# Reshaping a minibinder against a Sphingomonas GAF domain protein

The target is a GAF domain-containing protein from Sphingomonas, possibly just one domain of it: MLMTGPMIVADEAARQAAVDRLDLPSKRWDERLQRIAERAADVARTPIGAISVVDRARQWMIAKRGPVEDEVPRALSFCAMAIHRPGEALIVPDAAQDPRFANNPYVKGTPAIRFYVGIPLVDRSGYPLGALCVIDHEPHQQMPDLYDLSALAREAERIFIQPN

The starting design is a minibinder of 89 residues: MLLKEFIKYLEKRIEEEIKDFNRSFKILVKKYEELFESKKDKESKKEVLKNFFETTEEFLDEHGYNFEQIKQEMKDYKEELKREKERER

In silico complex, binder last:
């Protein structure tokens, strides 16, 4: 049986320092980030689009469209898994059939996550900060346009690294 | 950094870790309680408990790592103080 694994990435201390440096809580619900989340959901044809931050103990949403938890323990976070491979999208067509997530309580119980795509957001040095993600309660057999989602992720990165 | 500034930093850092631990563990417990109560047969309830214990072990490992990082910051600060004393000679 598989659960979400330990959420410590390679060089986690440097990664967390990169997150801390950006003062991301001050950018929560920024209208530009909200529009990116909305566009991601539209591109992927999902009810939920969001931009997450992966912190020491939790994943939290800096922007979102649709009914998704504002905060998830890091041990249960899909985005915490996504940031282990910052050069790749984490693509989960059906979380109920994916050994990494099938026993996750957000999959087996409410809200019953099925489809997830997360594109890691990195700073200028390549440290992963969180993810642009799209989520559905139904499996998807067709991939979303990853080129368009990646472009939106790069827009979000630019906003993350701007001085306030 | 002055010693009293470092002590104040350390106090704040430890307070933040404890708050994050309590907040995250409360959410984790609530999710597993809801899932446990939603199952009707013994085998499904047993599986939920197994998953809860495995996830809790990972959760504790994450917070253990965070406490180890605080210890490393203390070691680094002790080395900085040692270098400052050597320069004063």
């Amino acid at each position: 049986m598989l659960m979400t694994g330990p959420m410590i990435v390679a060089d986690e201390a440097a990664r967390q320092a990169a997150v801390d440096r950006l003062d991301l809580p001050s950018k929560r619900w920024d209208e530009r980030l909200q529009r990116i989340a909305e566009r991601a959901a539209d591109v992927a044809r999902t009810p939920i689009g969001a931009i997450s931050v992966v912190d020491r103990a939790r994943q939290w949403m800096i922007a979102k469209r649709g009914p998704v938890e504002d905060e998830v323990p890091r041990a249960l976070s899909f985005c915490a898994m996504a940031i282990h491979r910052p050069g790749e999208a984490l693509i989960v067509p059906d979380a109920a059939q994916d050994p990494r997530f099938a026993n996750n309580p957000y999959v087996k119980g409410t809200p019953a996550i099925r489809f997830y795509v997360g594109i890691p957001l990195v700073d200028r040095s390549g440290y992963p900060l969180g993810a642009l993600c799209v989520i559905d309660h139904e499996p998807h057999q067709q991939m979303p346009d990853l080129y368009d989602l990646s472009a939106l992720a790069r827009e979000a990165e630019r906003i993350f690294i701007q001085p306030n | 950094m002055l010693l009293k500034e470092f002590i104040k930093y350390l106090e704040k850092r430890i307070e933040e870790e404890i708050k994050d631990f309590n907040r995250s563990f409360k959410i984790l417990v609530k999710k597993y309680e809801e899932l446990f109560e939603s199952k009707k047969d013994k085998e499904s309830k047993k599986e939920v408990l197994k998953n809860f214990f495995e996830t809790t072990e990972e959760f504790l490992d994450e917070h253990g790592y965070n406490f180890e990082q605080i210890k490393q910051e203390m070691k680094d600060y002790k080395e900085e103080l040692k270098r400052e004393k050597e320069r004063e000679r």

The site mixes charged and nonpolar surfaces. The target's Arg56, Ala57 and Arg58 form a basic stretch, while a strand carries Glu71 and Pro73 into a helix holding Arg74, Ala75 and Leu76. Further patches lie around Pro105 and Tyr106, and near the target's N-terminus. The binder meets this surface with two helices.

Every structure and outcome here comes from computation, and none from a binding experiment. Each variant makes one swap in the best design so far, the incumbent, and is compared with it.

## Leu28→Ala

How does Leu28→Ala alter the way the binder recognises the target? Predicted recognition worsens.

Leu28, in the binder's first helix, only grazes the target's Pro73 and Leu76, as does alanine. Elsewhere, the binder's Phe59 settles against target Pro73 and Ala75, while its Arg23 stops packing against target Glu71. The leucine's bulk may help position its neighbours, even with little direct contact. Leu28 stays.

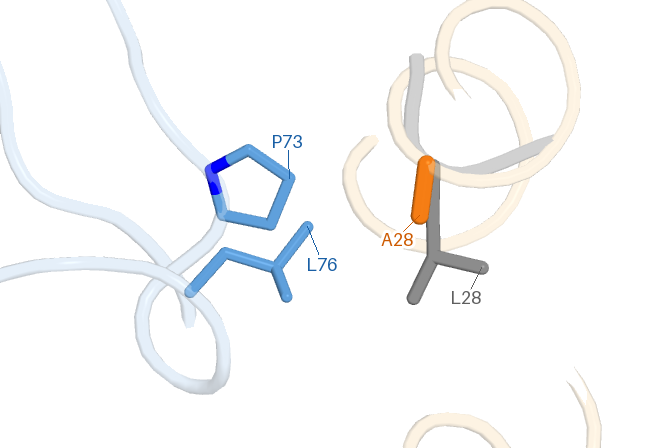
Leu28→Ala beside the target's Pro73 and Leu76, with the old side chain in gray, the new one in orange and target residues in blue. Dashes in these pictures mark polar contacts in a single prediction; the text goes by what most predictions agree on, which may be fewer bonds.

## Glu43→Met

Does Glu43→Met loosen the binder's hold on the target? Yes, the modelled hold is much weaker.

Glu43, in the second helix, has no consistent contact with the target. Methionine rests against the target's Asn103, so the contacts alone don't explain the loss. Perhaps an exposed position prefers a charged side chain to a greasy one. The swap is dropped.

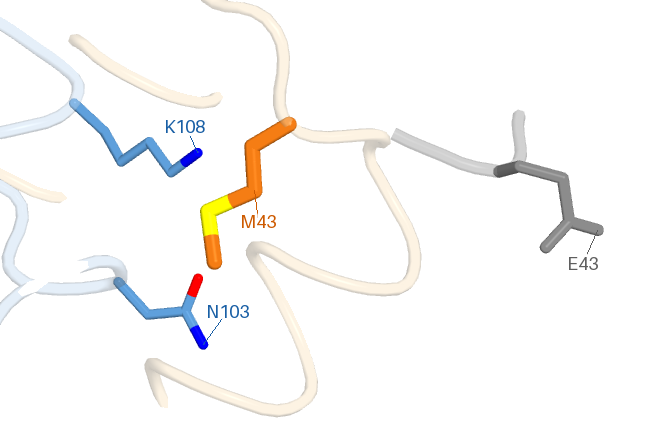
Glu43→Met near the target's Asn103 and Lys108, with the old binder laid onto the new pose.

## Asn66→Asp

Is the Asn66→Asp variant worse at binding than the incumbent? Yes, it is predicted to be far worse.

Asn66, in the second helix, lies against the target's Arg56. An acid might seem a natural partner for arginine, but this variant cannot be placed on the target with confidence, so there are no new contacts to interpret. Aspartate has nearly the same shape, which suggests that its charge or the missing amide is responsible. The binder keeps Asn66.

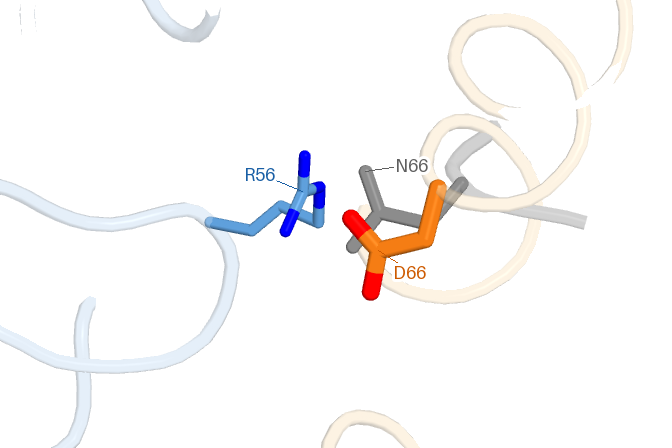
Asn66→Asp with the target's Arg56.

## Asp20→Ser

Would you expect Asp20→Ser to destabilise the complex? Yes, the complex is likely to be much less stable.

Asp20, in the first helix, just brushes the target's Ala57, and with serine the binder's placement becomes uncertain. So light a contact hardly accounts for the result. However, the target's Arg56 and Arg58 flank that alanine, and a negative charge facing them could help without touching either. Asp20 remains.

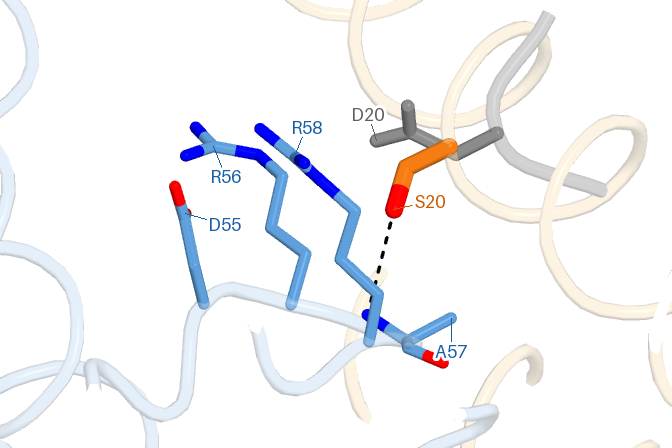
Asp20→Ser by the target's Asp55, Arg56, Ala57 and Arg58.

## Arg23→His

Is Arg23→His worth making? Probably not, as binding is predicted to fall.

The binder's Arg23, in the first helix, packs against the target's Glu71 and forms a salt bridge with it, though it also sits near the like charge of target Arg58. Histidine, shorter and mostly neutral, avoids that repulsion but offers Glu71 only a hydrogen bond. The salt bridge seems to be worth more than the repulsion costs, and arginine stays.

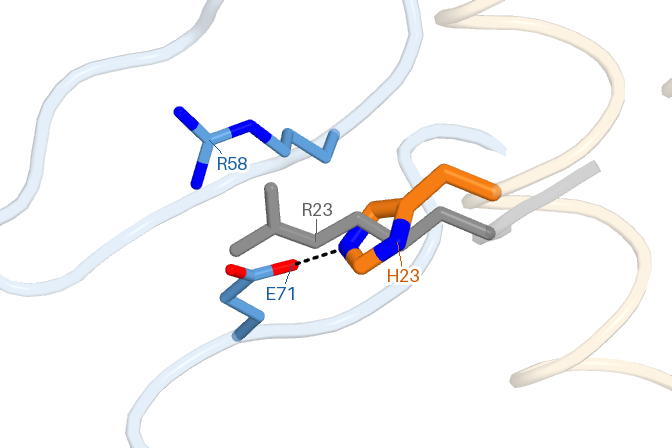
Arg23→His with the target's Arg58 and Glu71.

## Asp20→Phe

What does Asp20→Phe do to recognition of the target? It worsens sharply in the prediction.

Where aspartate skims the target's Ala57, phenylalanine lies against Arg56 and Arg58. Aromatic rings often pair well with arginine, but here the binder's Arg13 loses its packing on target Arg56, and its Tyr65 loses a hydrogen bond to the backbone of target Ala13. Small serine and bulky phenylalanine both fare badly, which points to the charge they both remove. Asp20 is retained.

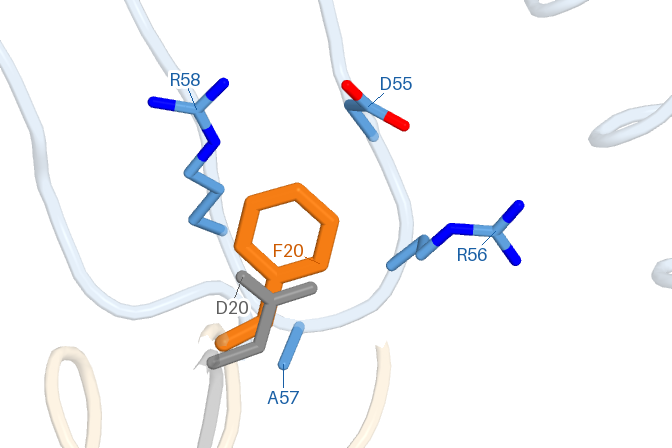
Asp20→Phe alongside the target's Asp55, Arg56, Ala57 and Arg58.

## Lys39→Asp

Does Lys39→Asp reduce how well the binder holds on? No, the predicted hold becomes firmer.

Lys39 sits in the loop between the binder's two interface helices, where it barely reaches the target's Lys108. Aspartate makes no lasting target contact, and the binder's Ile27 gives up its packing on target Glu71. No new contact explains the gain. Removing a positive charge near Lys108 may relieve repulsion, or aspartate may simply suit the loop. This variant becomes the incumbent, and Asp39 is carried forward.

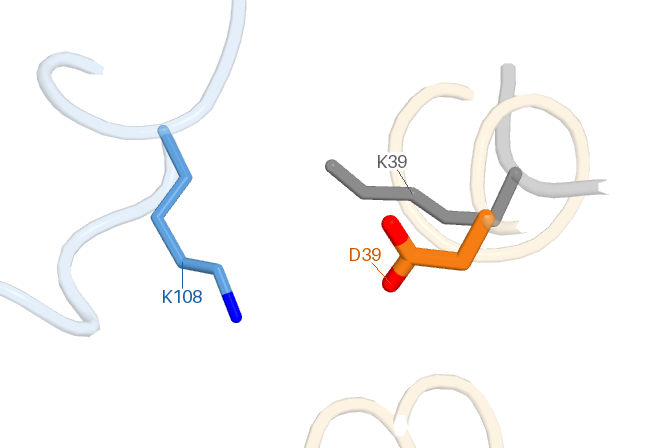
Lys39→Asp near the target's Lys108.

## Asn66→Asp with Asp39 in place

Does Asn66→Asp bind worse than the incumbent that now carries Asp39? Yes, predicted binding is far worse.

In this incumbent, the binder's Asn66 both packs against the target's Arg56 and hydrogen-bonds to its backbone. Aspartate keeps the packing but loses the bond. The binder's Glu17 picks up a salt bridge to Arg56, while its Arg13, Ser24 and Glu62 lose their packing on target Arg56, Pro73 and Arg74, respectively.

An amide can donate a hydrogen bond to a backbone carbonyl, whereas a charged carboxylate cannot. That may be why aspartate does poorly in both backgrounds. Asn66 stays.

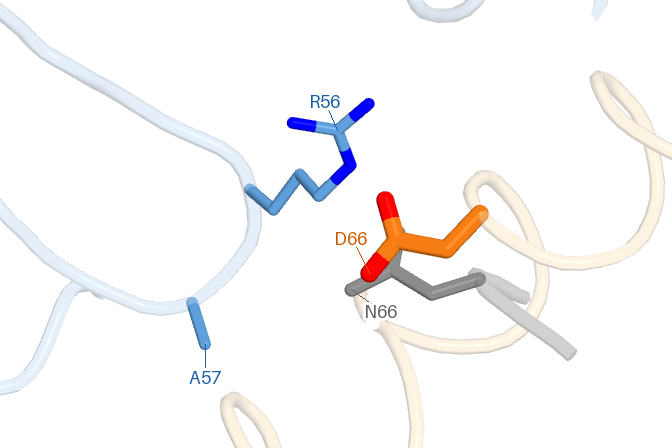
Asn66→Asp with the target's Arg56 and Ala57.

## Arg23→Lys

Should we expect Arg23→Lys to destabilise the complex? No, stability is likely to stay about the same.

Lysine preserves the salt bridge to the target's Glu71. It loses arginine's packing on that residue, but also the close approach to target Arg58. Taken with the histidine variant, this suggests that the position needs a positive charge able to reach Glu71, and either long basic side chain will do. With nothing gained, the incumbent keeps Arg23.

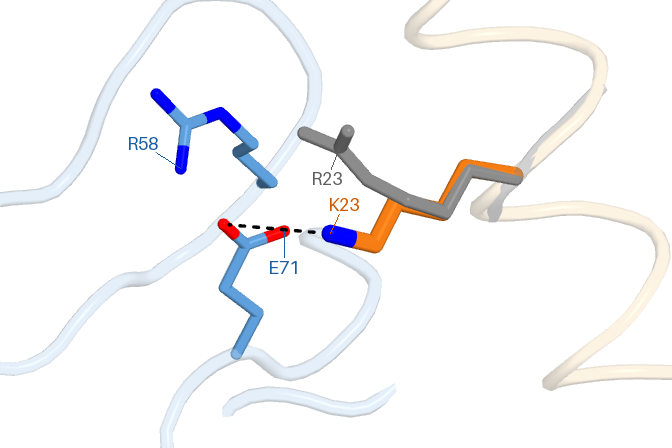
Arg23→Lys with the target's Arg58 and Glu71.

## Ser24→Met

Is Ser24→Met worth having? Probably, yes. A gain in binding is predicted.

Ser24, in the first helix, packs only against the target's Pro73. Methionine reaches across Arg58, Glu71 and Pro73. Charged residues have nonpolar stems, and a long, flexible side chain plausibly fills space over them that serine leaves empty.

The surroundings shift too. The binder's Asp20 forms a salt bridge with target Arg58, its Glu62 packs against Ala75, and its His63 meets Ala57. In exchange, the binder's Arg23 and Tyr65 stop packing on target Glu71 and Ile8, and Asn66 loses its hydrogen bond to the Arg56 backbone, so that bond is apparently not essential in itself. Met24 joins Asp39 in the new incumbent.

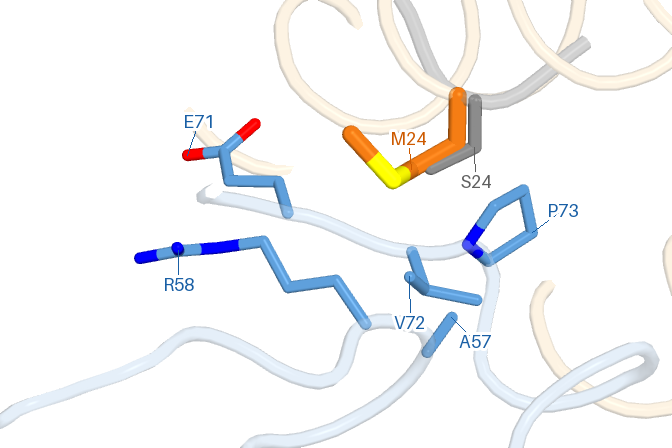
Ser24→Met among the target's Ala57, Arg58, Glu71, Val72 and Pro73.

## Glu62→Asp

How does Glu62→Asp change recognition? Predicted recognition is essentially unchanged.

Glu62, in the second helix, rests against the target's Pro6, Arg74 and Ala75. Aspartate, one carbon shorter, makes only glancing contacts in this area, while the binder's Tyr65 regains its packing on target Ile8. The retained charge or the recovered contact may make up for the shorter reach. Glu62 stays.

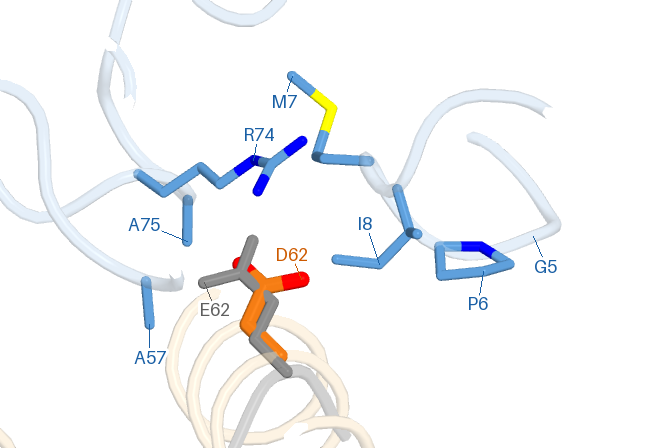
Glu62→Asp near the target's Pro6, Met7, Ile8, Ala57, Arg74 and Ala75.

## Arg13→Tyr

Does Arg13→Tyr weaken the binder's grip? Yes, the computed grip is far weaker.

The binder's Arg13, in the first helix, packs against the target's Arg56 despite their like charges. Tyrosine keeps the packing and adds a hydrogen bond, and the binder's Gln69 comes to lie on target Ala13 and Gln16. Yet the salt bridge from binder Asp20 to target Arg58 disappears. That loss may outweigh what looks like a better local pairing. The swap is not kept.

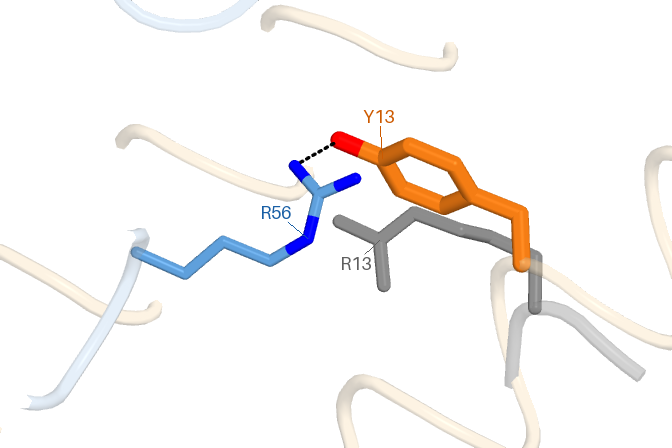
Arg13→Tyr with the target's Arg56.

## Glu58→Lys

Is the Glu58→Lys variant a poorer binder than the incumbent? No, the two are predicted to be comparable.

The binder's Glu58, in the second helix, lightly touches the target's Gly5 and Ala75. Lysine lies along Thr4 and Gly5, near the target's N-terminus. Neither side chain forms a salt bridge with the target, which may be why reversing the charge matters so little. The incumbent keeps glutamate.

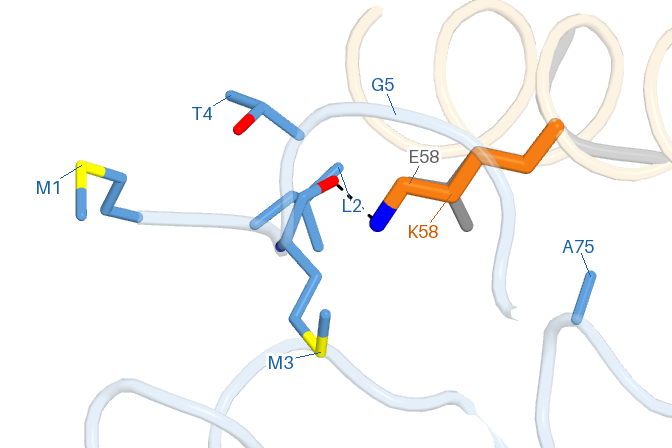
Glu58→Lys by the target's Met1 to Gly5 and Ala75.

## Phe59→Tyr

Would Phe59→Tyr be expected to destabilise the complex? Yes, the complex is likely destabilised.

At this second-helix position, both rings just graze the target's Ala75. With tyrosine, the binder's Glu62 loses its packing on Ala75, and its Gln69 gains a contact with target Ala13. These small changes give no clear explanation, though the added hydroxyl may be hard to accommodate. Phe59 remains.

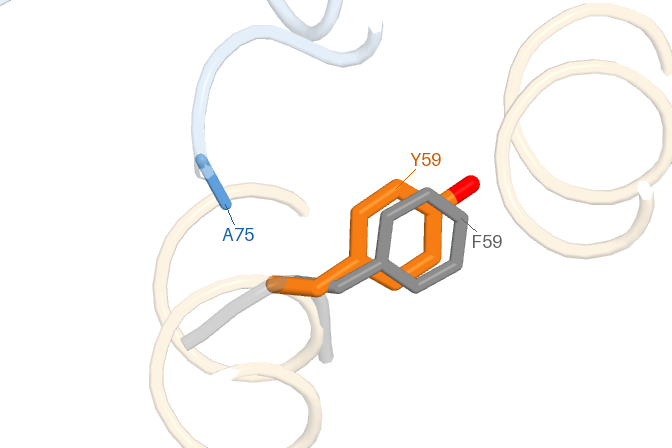
Phe59→Tyr next to the target's Ala75.

## Arg13→Thr

Is there a case for Arg13→Thr? Probably not, since binding is predicted to drop.

Short threonine loses arginine's contact with the target's Arg56 and finds no steady replacement. The binder's Met24 gains packing on target Ala57, and its Gln69 on target Ala13. As with tyrosine, though, the bridge between binder Asp20 and target Arg58 is lost. Both swaps remove the like-charge pairing and both do worse, so Arg13 may help hold this region in a useful arrangement. It stays.

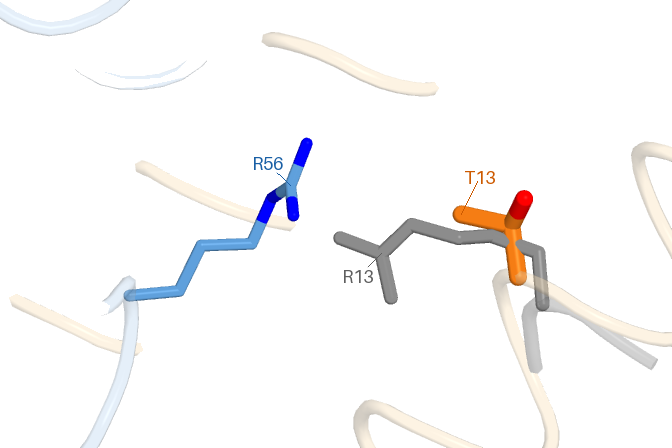
Arg13→Thr near the target's Arg56.

## The resulting design

The best design overall carries Ser24→Met/Lys39→Asp. It is predicted to bind far better than the starting design, with a confidently modelled interface.

Its sequence is: MLLKEFIKYLEKRIEEEIKDFNRMFKILVKKYEELFESDKDKESKKEVLKNFFETTEEFLDEHGYNFEQIKQEMKDYKEELKREKERER

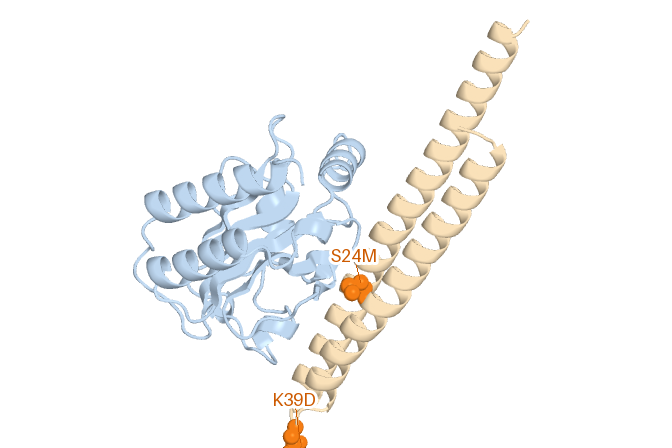
The whole final complex, with the target in pale blue, the binder in pale orange and the side chains that differ from the start as orange spheres.

## What this target wants from a binder

The predictions favor a binder whose first helix combines charge pairing with nonpolar packing. That means an acid at position 20 for the target's Arg58, arginine or lysine at 23 for Glu71, and a long nonpolar side chain such as methionine at 24 to cover Arg58, Glu71 and Pro73. Around the target's Arg56, they favor arginine at binder position 13 and a neutral amide at 66.

The binder's Ile27 on target Pro73, its Lys31, Tyr32 and Leu35 around Pro105, and its Asn51, Thr55, His63 and Tyr65 along the second helix complete the modelled interface, though none is tested by a swap. Position 58 tolerates lysine and position 62 a shorter acid. In the binder's loop, aspartate is preferred to lysine at 39.

The predictions argue against removing the charge at 20 or 23, putting an acid at 66, and replacing Arg13 just because it faces another arginine. They also favor keeping Leu28, Glu43 and Phe59, although these touch the target little or not at all. An extra contact is no guarantee of better predicted binding, especially when it comes at the expense of a neighbouring one.